Shaping a minibinder against a bacterial glyoxalase-family protein

The target is a bacterial protein with a glyoxalase/fosfomycin resistance/dioxygenase domain. Its binding site spans several strands and neighbouring loops, and the binder is a helical protein of 84 residues. All structures and outcomes here are computed by a structural model, and none has been verified by measurement.

Target sequence: MIGYTLVGTNDLDRAKGFYDALFATIGAGRVLEMGEMCAWGVAMDKPMFGVTRPYDQQDATIGNGTMIALVASERPTVDTLHARALELGGTCEGGPGVRGGDGDQAFYAAYFRDLDGNKLCAFRVGPA

Starting binder sequence: SRRRALEAILREYARRMTVPGSQRIAREFERRVLGVMPGSVRRETERAFRSFRRALRGVRHLQQLFAAHVAVMFALLRILAEAQ

Here is the predicted structure of the unmutated complex.
């Protein structure tokens, strides 16, 4: 349903470095680059995550209440994304763990912010 | 493969398009894509590029240019997949 998302940055080269390294851990890379915009994904016809300088050339701000959740097929991927984000200078917003009850429908998640303060989640639904 | 060749062209022309969009660059883009698409889908490919060039006339911002490129990209990848 989602084709792509865009979040703002005040330093495009720095954001590119962060997301190149972060997404390499899950086999995703740059799909498209255009001007002051860059998008990552696993293929051109699959969902993409992008960063951009705002089109009005004003400073990028964090959309209060905005968060982009990245689906993972297994719990170690959640751990790796969170650990990698922190290594790259991101901010922890909640370490990897089950939210609610454990079991076959457990919600295992980790939360972090990129270098522009944009909030992300990596999550897995299912047993360990 | 034709898919990889098309993807390389799509990446190249995303980098080359600017605001305001260039009709000359868009025509070069079309020629390159026609060079890798099966002949059986030439008319559909040309139709996708007519729509793209029309969309470029309204572009005033980078996000609008990106959207126009994504639209033609999705169209071309679908045309190629259905031809195979």
């Amino acid at each position: 349903m989602i084709g792509y998302t865009l979040v703002g940055t005040n330093d495009l080269d720095r954001a590119k470095g962060f997301y190149d390294a972060l997404f390499a851990t899950i086999g995703a890379g740059r799909v498209l680059e255009m001007g002051e915009m860059c998008a990552w994904g696993v293929a051109m016809d699959k969902p993409m995550f992008g960063v951009t300088r705002p089109y009005d050339q004003q400073d990028a701000t964090i959309g209060n209440g905005t968060m982009i959740a990245l689906v993972a097929s297994e719990r170690p991927t959640v751990d790796t994304l969170h650990a990698r984000a922190l290594e790259l200078g991101g901010t922890c917003e909640g370490g990897p763990g089950v939210r609610g009850g454990d079991g076959d429908q457990a919600f295992y998640a980790a939360y972090f912010r990129d270098l522009d303060g944009n909030k992300l989640c990596a999550f897995r639904v299912g047993p360990a | 493969s034709r898919r990889r060749a098309l993807e390389a062209i799509l990446r190249e022309y995303a980098r080359r398009m600017t605001v305001p969009g260039s009709q000359r660059i868009a025509r070069e883009f079309e020629r390159r894509v026609l060079g890798v698409m099966p002949g059986s889908v030439r008319r559909e490919t040309e139709r996708a590029f007519r729509s793209f060039r029309r969309a470029l006339r309204g572009v005033r911002h980078l996000q609008q240019l990106f959207a126009a490129h994504v639209a033609v990209m999705f169209a071309l990848l679908r045309i190629l997949a259905e031809a195979q």

At the outset, the binder's first helix lies against target Met44 and forms salt bridges with Glu33 and Asp45. Its fourth helix covers target Tyr4, Leu32, Met34, Met37, Met44 and Met48. Each candidate carries substitutions in the binder and is compared with the baseline, the best design so far.

1. Changing arginine 15 to tryptophan, histidine 61 to tyrosine and leucine 62 to methionine gives a candidate that ranks worse. In the first helix, Arg15 holds target Glu33 through a salt bridge and a backbone hydrogen bond, whereas the uncharged tryptophan only grazes it. Loop residue 61 still rests on target Tyr55, and residue 62, in the fourth helix, keeps its neighbours except target Glu36. The lost pairing with Glu33 is the likeliest cost.

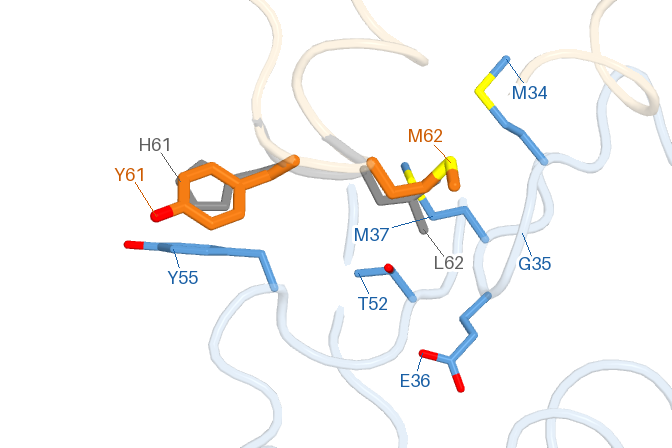
Leucine 62 to methionine and histidine 61 to tyrosine near target Met34, Glu36, Met37 and Tyr55, with old side chains gray, new ones orange and target residues blue. Here and below, any dashes link polar atoms that lie close in one sampled model; the text goes by what most predictions agree on, which may be fewer bonds.

2. Leucine 10 to tyrosine, with methionine 17 to tyrosine, is predicted to impair binding severely. In the baseline, Leu10 of the first helix sits against target Met44, and loop residue Met17 brushes target Met34. The candidate has no reliable pose. The larger, stiffer rings may not fit, but there are no contacts to confirm this.

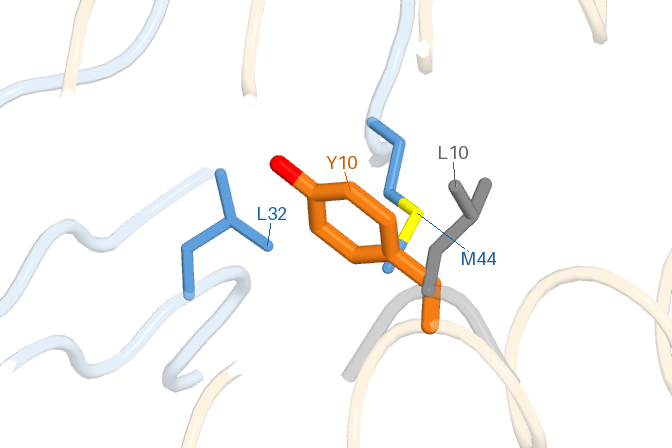
Leucine 10 to tyrosine near target Leu32 and Met44, with the candidate laid onto the baseline's pose.

3. With arginine 3 to glutamine and arginine 11 to phenylalanine, both in the first helix, predicted affinity is lower. Neutral Gln3 cannot keep the salt bridge to target Asp45. Phe11 leaves target Met44 for the stretch from Arg30 to Glu33. Elsewhere, binder Gln63 gains target Tyr55 and binder His69 loses target Leu32. The ring's new contacts apparently do not repay these losses.

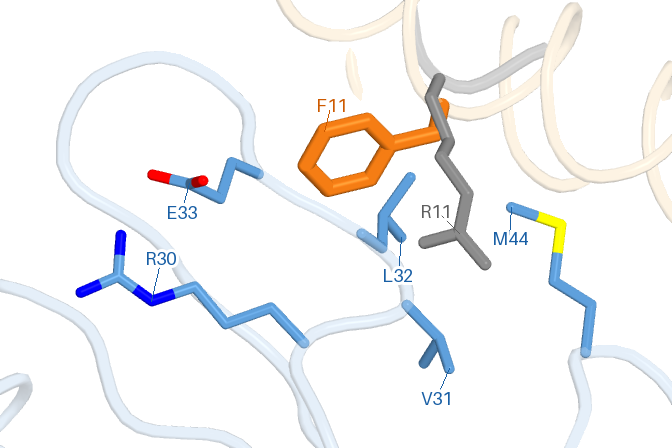
Arginine 11 to phenylalanine beside target Arg30, Val31, Leu32, Glu33 and Met44.

4. A candidate pairing glutamate 7 to tyrosine with arginine 11 to leucine ranks far worse. Both original residues lean on target Met44 from successive turns of the first helix. Although charged at their tips, glutamate and arginine have nonpolar stems that can cover a methionine. The replacements may fit it poorly, but the model cannot place this candidate with confidence.

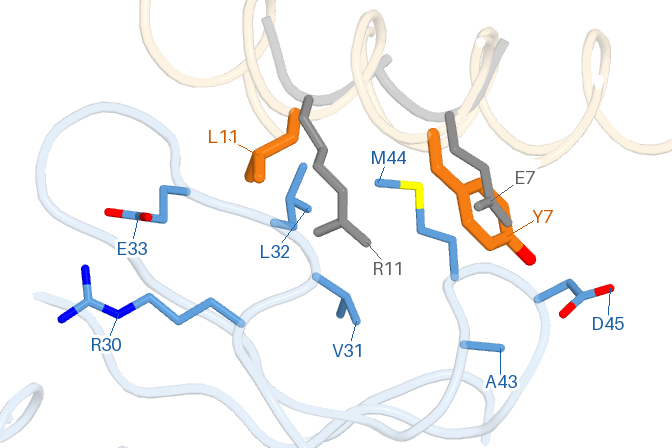
Arginine 11 to leucine and glutamate 7 to tyrosine near target Leu32, Met44 and Asp45.

5. Predicted affinity falls sharply with alanine 14 to valine and methionine 73 to glutamate. Ala14, in the first helix, lightly touches target Leu32, Glu33 and Met34. Met73, in the fourth, nestles among target Leu32, Met44 and Met48. No dependable pose emerges. Burying a charge among those greasy side chains is a plausible cause, though the bulkier valine may contribute.

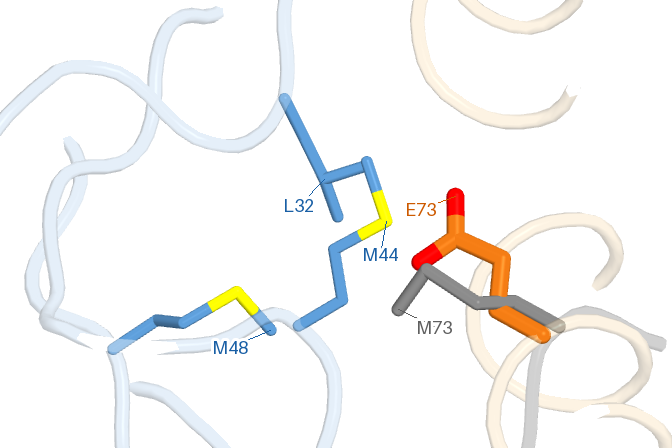
Methionine 73 to glutamate among target Leu32, Met44 and Met48.

6. Phenylalanine 29 to methionine, valine 41 to isoleucine and glutamine 63 to histidine together rank far better. Residue 29, in the second helix, and residue 41, in a loop, have no lasting contact with the target before or after. Residue 63, in the fourth helix, moves from target Met37 to Tyr55. Further along, binder Val70 gains target Met48 and binder Phe74 gains target Asp45. The helix may be seated better, but the contacts do not reveal which substitution is responsible. All three enter the baseline.

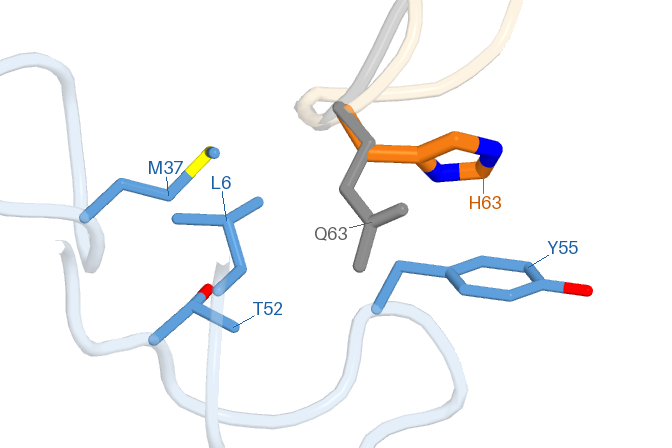
Glutamine 63 to histidine near target Leu6, Met37, Thr52 and Tyr55.

7. Glutamate 7 to serine plus methionine 73 to isoleucine is predicted to impair binding greatly. The short serine scarcely reaches target Met44, and Ile73 keeps target Leu32 and Met44 but loses Met48. Binder Ala14 and His69 also come away from target Leu32, and binder Val70 from target Met48. Isoleucine is hydrophobic like methionine, so reach and shape probably matter here too.

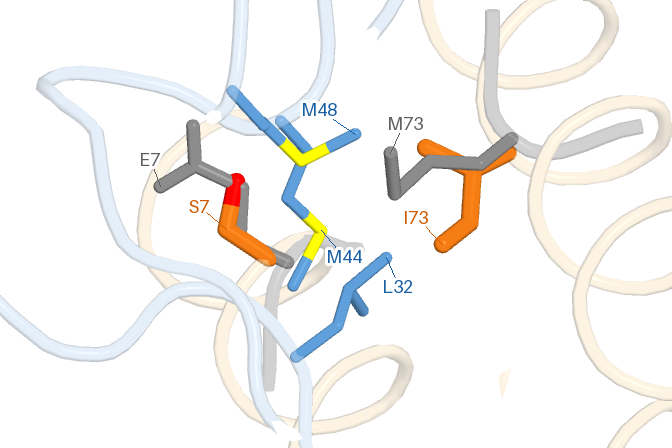
Methionine 73 to isoleucine and glutamate 7 to serine near target Leu32, Met44 and Met48.

8. The candidate with glutamate 7 to aspartate and valine 70 to glutamine ranks far worse. Asp7 keeps the charge but, being a carbon shorter, barely meets target Met44. Val70, in the fourth helix, fits against target Tyr4 and Met48, which polar glutamine only skims. Binder Ala14, Leu62 and Met73 lose target Leu32, Met37 and Met48 respectively, suggesting a general loosening.

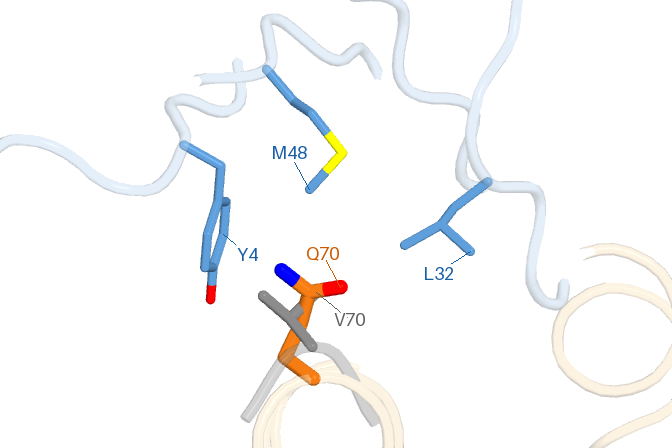
Valine 70 to glutamine beside target Tyr4, Leu32 and Met48.

9. Predicted affinity is much lower with arginine 11 to leucine and methionine 17 to isoleucine. Leu11 trades target Met44 for Leu32, while Ile17 stays on target Met34. These modest shifts do not fully explain so large a drop. Still, phenylalanine at 11 also leaves Met44, which hints that arginine's long stem suits this spot.

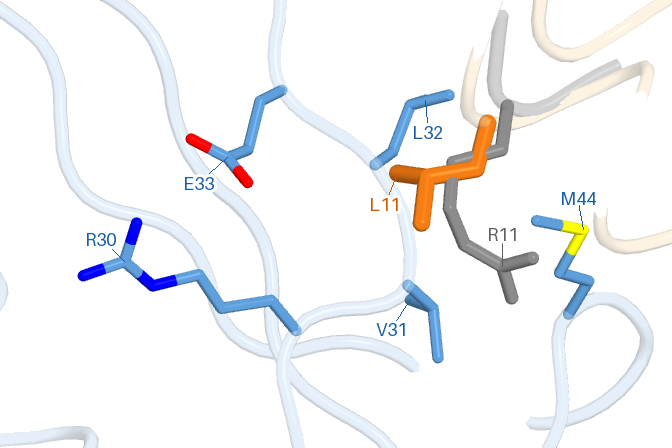
Arginine 11 to leucine near target Val31, Leu32, Glu33 and Met44.

10. Histidine 63 to glutamine, combined with histidine 69 to tyrosine, is predicted to improve binding. The restored Gln63 now touches target Leu6 as well as Tyr55. Tyr69, also in the fourth helix, lies on target Leu32 and Met34 as histidine does, and its larger ring may cover them better. Either could supply the gain, and both are carried forward. Histidine at 63 is evidently not needed to retain the earlier advance.

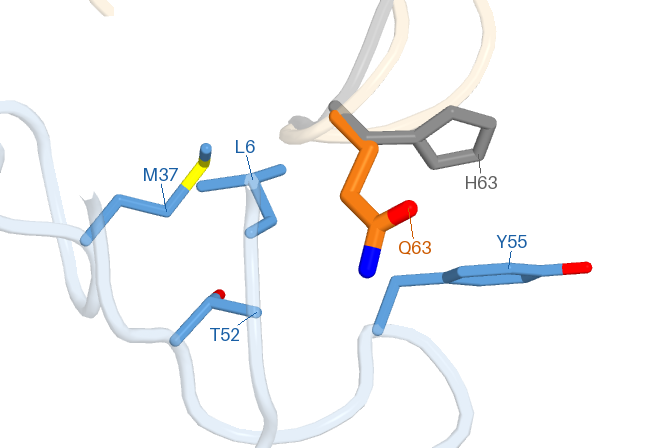
Histidine 63 to glutamine near target Leu6, Met37, Thr52 and Tyr55.

11. Glutamate 7 to aspartate, leucine 65 to tryptophan and phenylalanine 66 to valine yield a candidate that ranks far worse. In the baseline's fourth helix, Leu65 touches target Met34, and Phe66 spans target Tyr4, Leu32, Met34 and Met37. The new pose is too uncertain to read. Valine could hardly fill the ring's space, but the bulky tryptophan or the shortened residue 7 beside target Met44 may also be responsible.

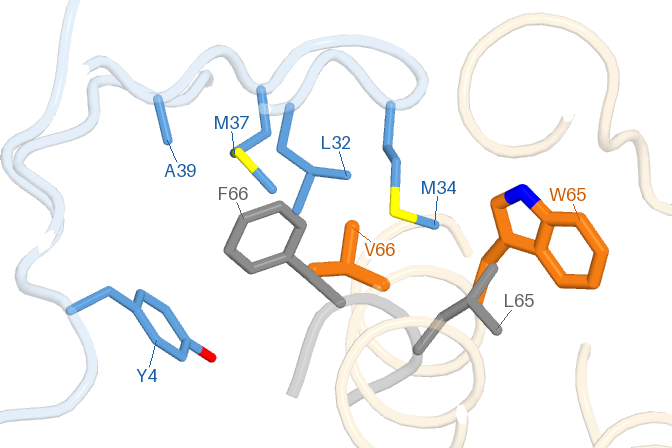
Phenylalanine 66 to valine and leucine 65 to tryptophan near target Tyr4, Leu32, Met34 and Met37.

12. With leucine 62 to glutamate and phenylalanine 74 to arginine, predicted affinity is higher. Glu62 exchanges leucine's packing along target Met34 to Met37 for a hydrogen bond to the backbone of target Glu36, despite their like charges. Phe74, in the fourth helix, rests on target Gly3, Asp45 and Met48. Arg74 stays against Asp45 and hydrogen-bonds to the backbone of target Gly3, Met44 and Lys46, a role suited to its donor-rich tip. These bonds seem to outweigh the lost packing, which includes binder Met73 on target Met48 and binder Leu77 on target Asp45. Both substitutions join the baseline.

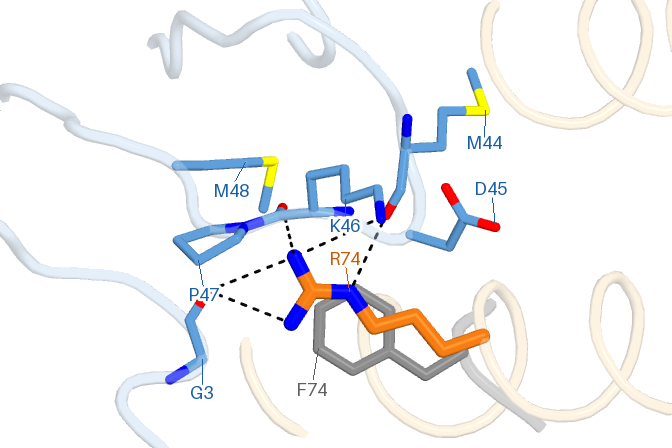
Phenylalanine 74 to arginine beside target Gly3, Met44, Asp45, Lys46 and Met48.

13. Arginine 15 to methionine with arginine 74 to leucine is predicted to impair binding heavily. Met15 preserves the backbone hydrogen bond to target Glu33 but not the salt bridge. Leu74 still touches target Asp45, yet its side chain cannot donate hydrogen bonds. Binder Val70 also loses target Met48, while binder Glu62 gains target Gly35. Removing polar anchors from both helices probably explains the decline.

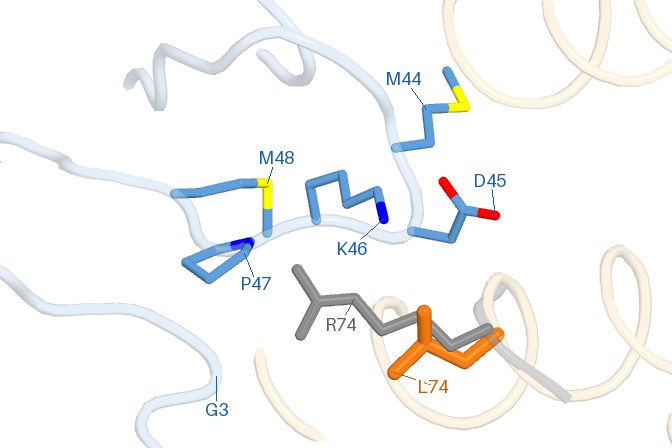
Arginine 74 to leucine beside target Gly3, Met44, Asp45 and Lys46.

14. After alanine 14 to isoleucine and arginine 15 to glutamine, the candidate ranks far worse. Ile14 stays on target Leu32, but Gln15 loses all steady contact, including both links to target Glu33. Binder Gln63, Phe66 and Leu77 pick up target Met37, Ala39 and Asp45 respectively, and binder Glu62 escapes the like charge of target Glu36. None of this appears to replace the hold on Glu33.

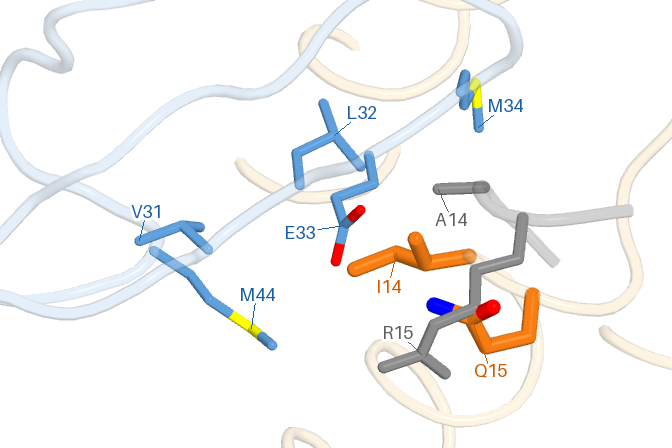
Alanine 14 to isoleucine and arginine 15 to glutamine along target Val31, Leu32, Glu33 and Met34.

15. Alanine 14 to proline and arginine 15 to lysine lower the predicted affinity. Lys15 keeps both the salt bridge and the backbone bond to target Glu33. Pro14 adds target Met34 to its contact with Leu32, and binder Gln63 gains target Met37. The contacts therefore do not explain the result. Proline may strain the helix, or lysine may be an imperfect stand-in for arginine.

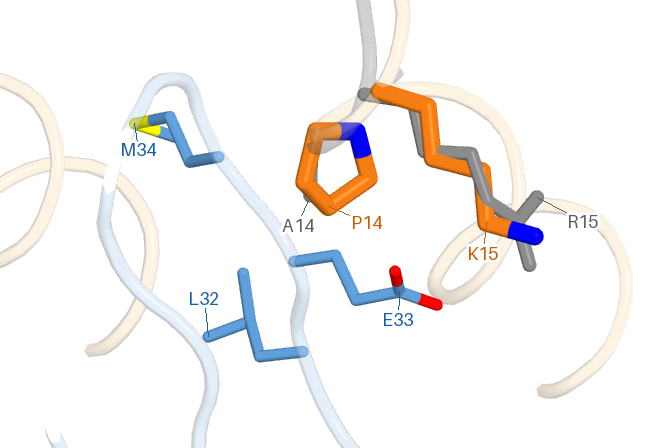
Alanine 14 to proline and arginine 15 to lysine beside target Leu32, Glu33 and Met34.

16. The combination of glutamine 63 to glutamate and leucine 65 to aspartate ranks worse. Glu63 leaves target Leu6 and Tyr55 and only brushes Met37 and Thr52. Asp65 all but loses target Met34. Both put negative charge against largely nonpolar surface, where it is probably better off staying in water.

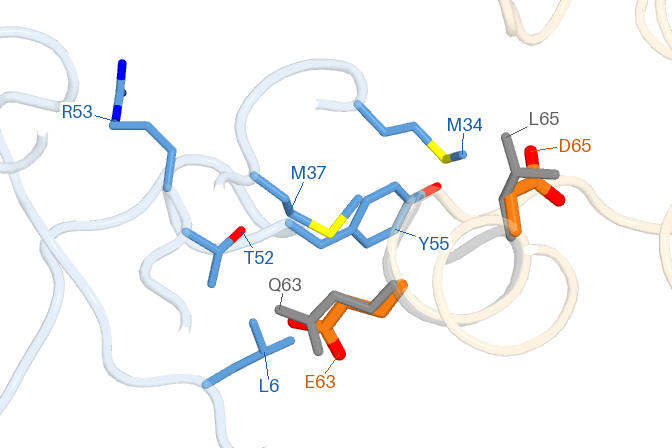
Glutamine 63 to glutamate and leucine 65 to aspartate near target Leu6, Met34, Met37, Thr52 and Tyr55.

17. Predicted affinity is far lower with arginine 3 to glutamine and tyrosine 69 to aspartate. Gln3 gives up the salt bridge to target Asp45 and finds no stable partner. Asp69 keeps target Met34 but loses Leu32. A small charged group seems a poor replacement for a ring here, although its cost cannot be separated from that of the missing salt bridge.

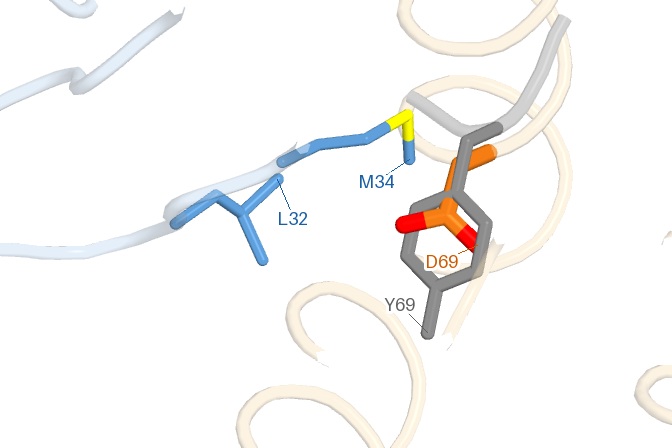
Tyrosine 69 to aspartate beside target Leu32 and Met34.

The best design is candidate 12, which ranks far better than the start. It carries phenylalanine 29 to methionine, valine 41 to isoleucine, leucine 62 to glutamate, histidine 69 to tyrosine and phenylalanine 74 to arginine, and its interface is predicted with confidence.

Final binder sequence: SRRRALEAILREYARRMTVPGSQRIAREMERRVLGVMPGSIRRETERAFRSFRRALRGVRHEQQLFAAYVAVMRALLRILAEAQ

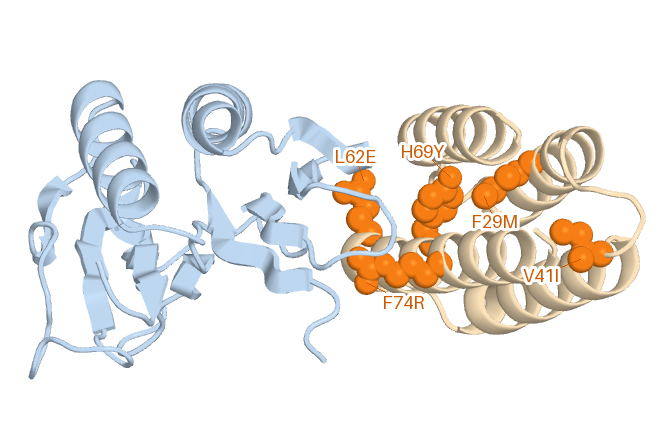
The whole final complex, with the target pale blue, the binder pale orange and side chains that differ from the start as orange spheres.

The predictions favor a binder that covers the target's nonpolar patch and anchors itself around the rim, though no substitution is tested alone. Over target Tyr4, Leu32, Met34, Met37 and Met48, they favor aromatic rings at binder positions 66 and 69, leucine at 65 and compact valine at 70. Target Met44 appears best covered by binder Leu10 and Met73 and the long stems of Glu7 and Arg11, with a small alanine at 14 beside target Leu32.

At the rim, they favor binder Arg3 against target Asp45, Arg15 against target Glu33, and Arg74 against the backbone of target Gly3, Met44 and Lys46. Binder Glu62, bonded to the backbone of target Glu36, and a neutral residue at 63 beside target Tyr55 complete the interface. They disfavor removing those arginines, shortening the side chains at 7, 11 or 66, and placing acidic or polar replacements against the nonpolar patch at 65, 70 or 73, or an aspartate at 69.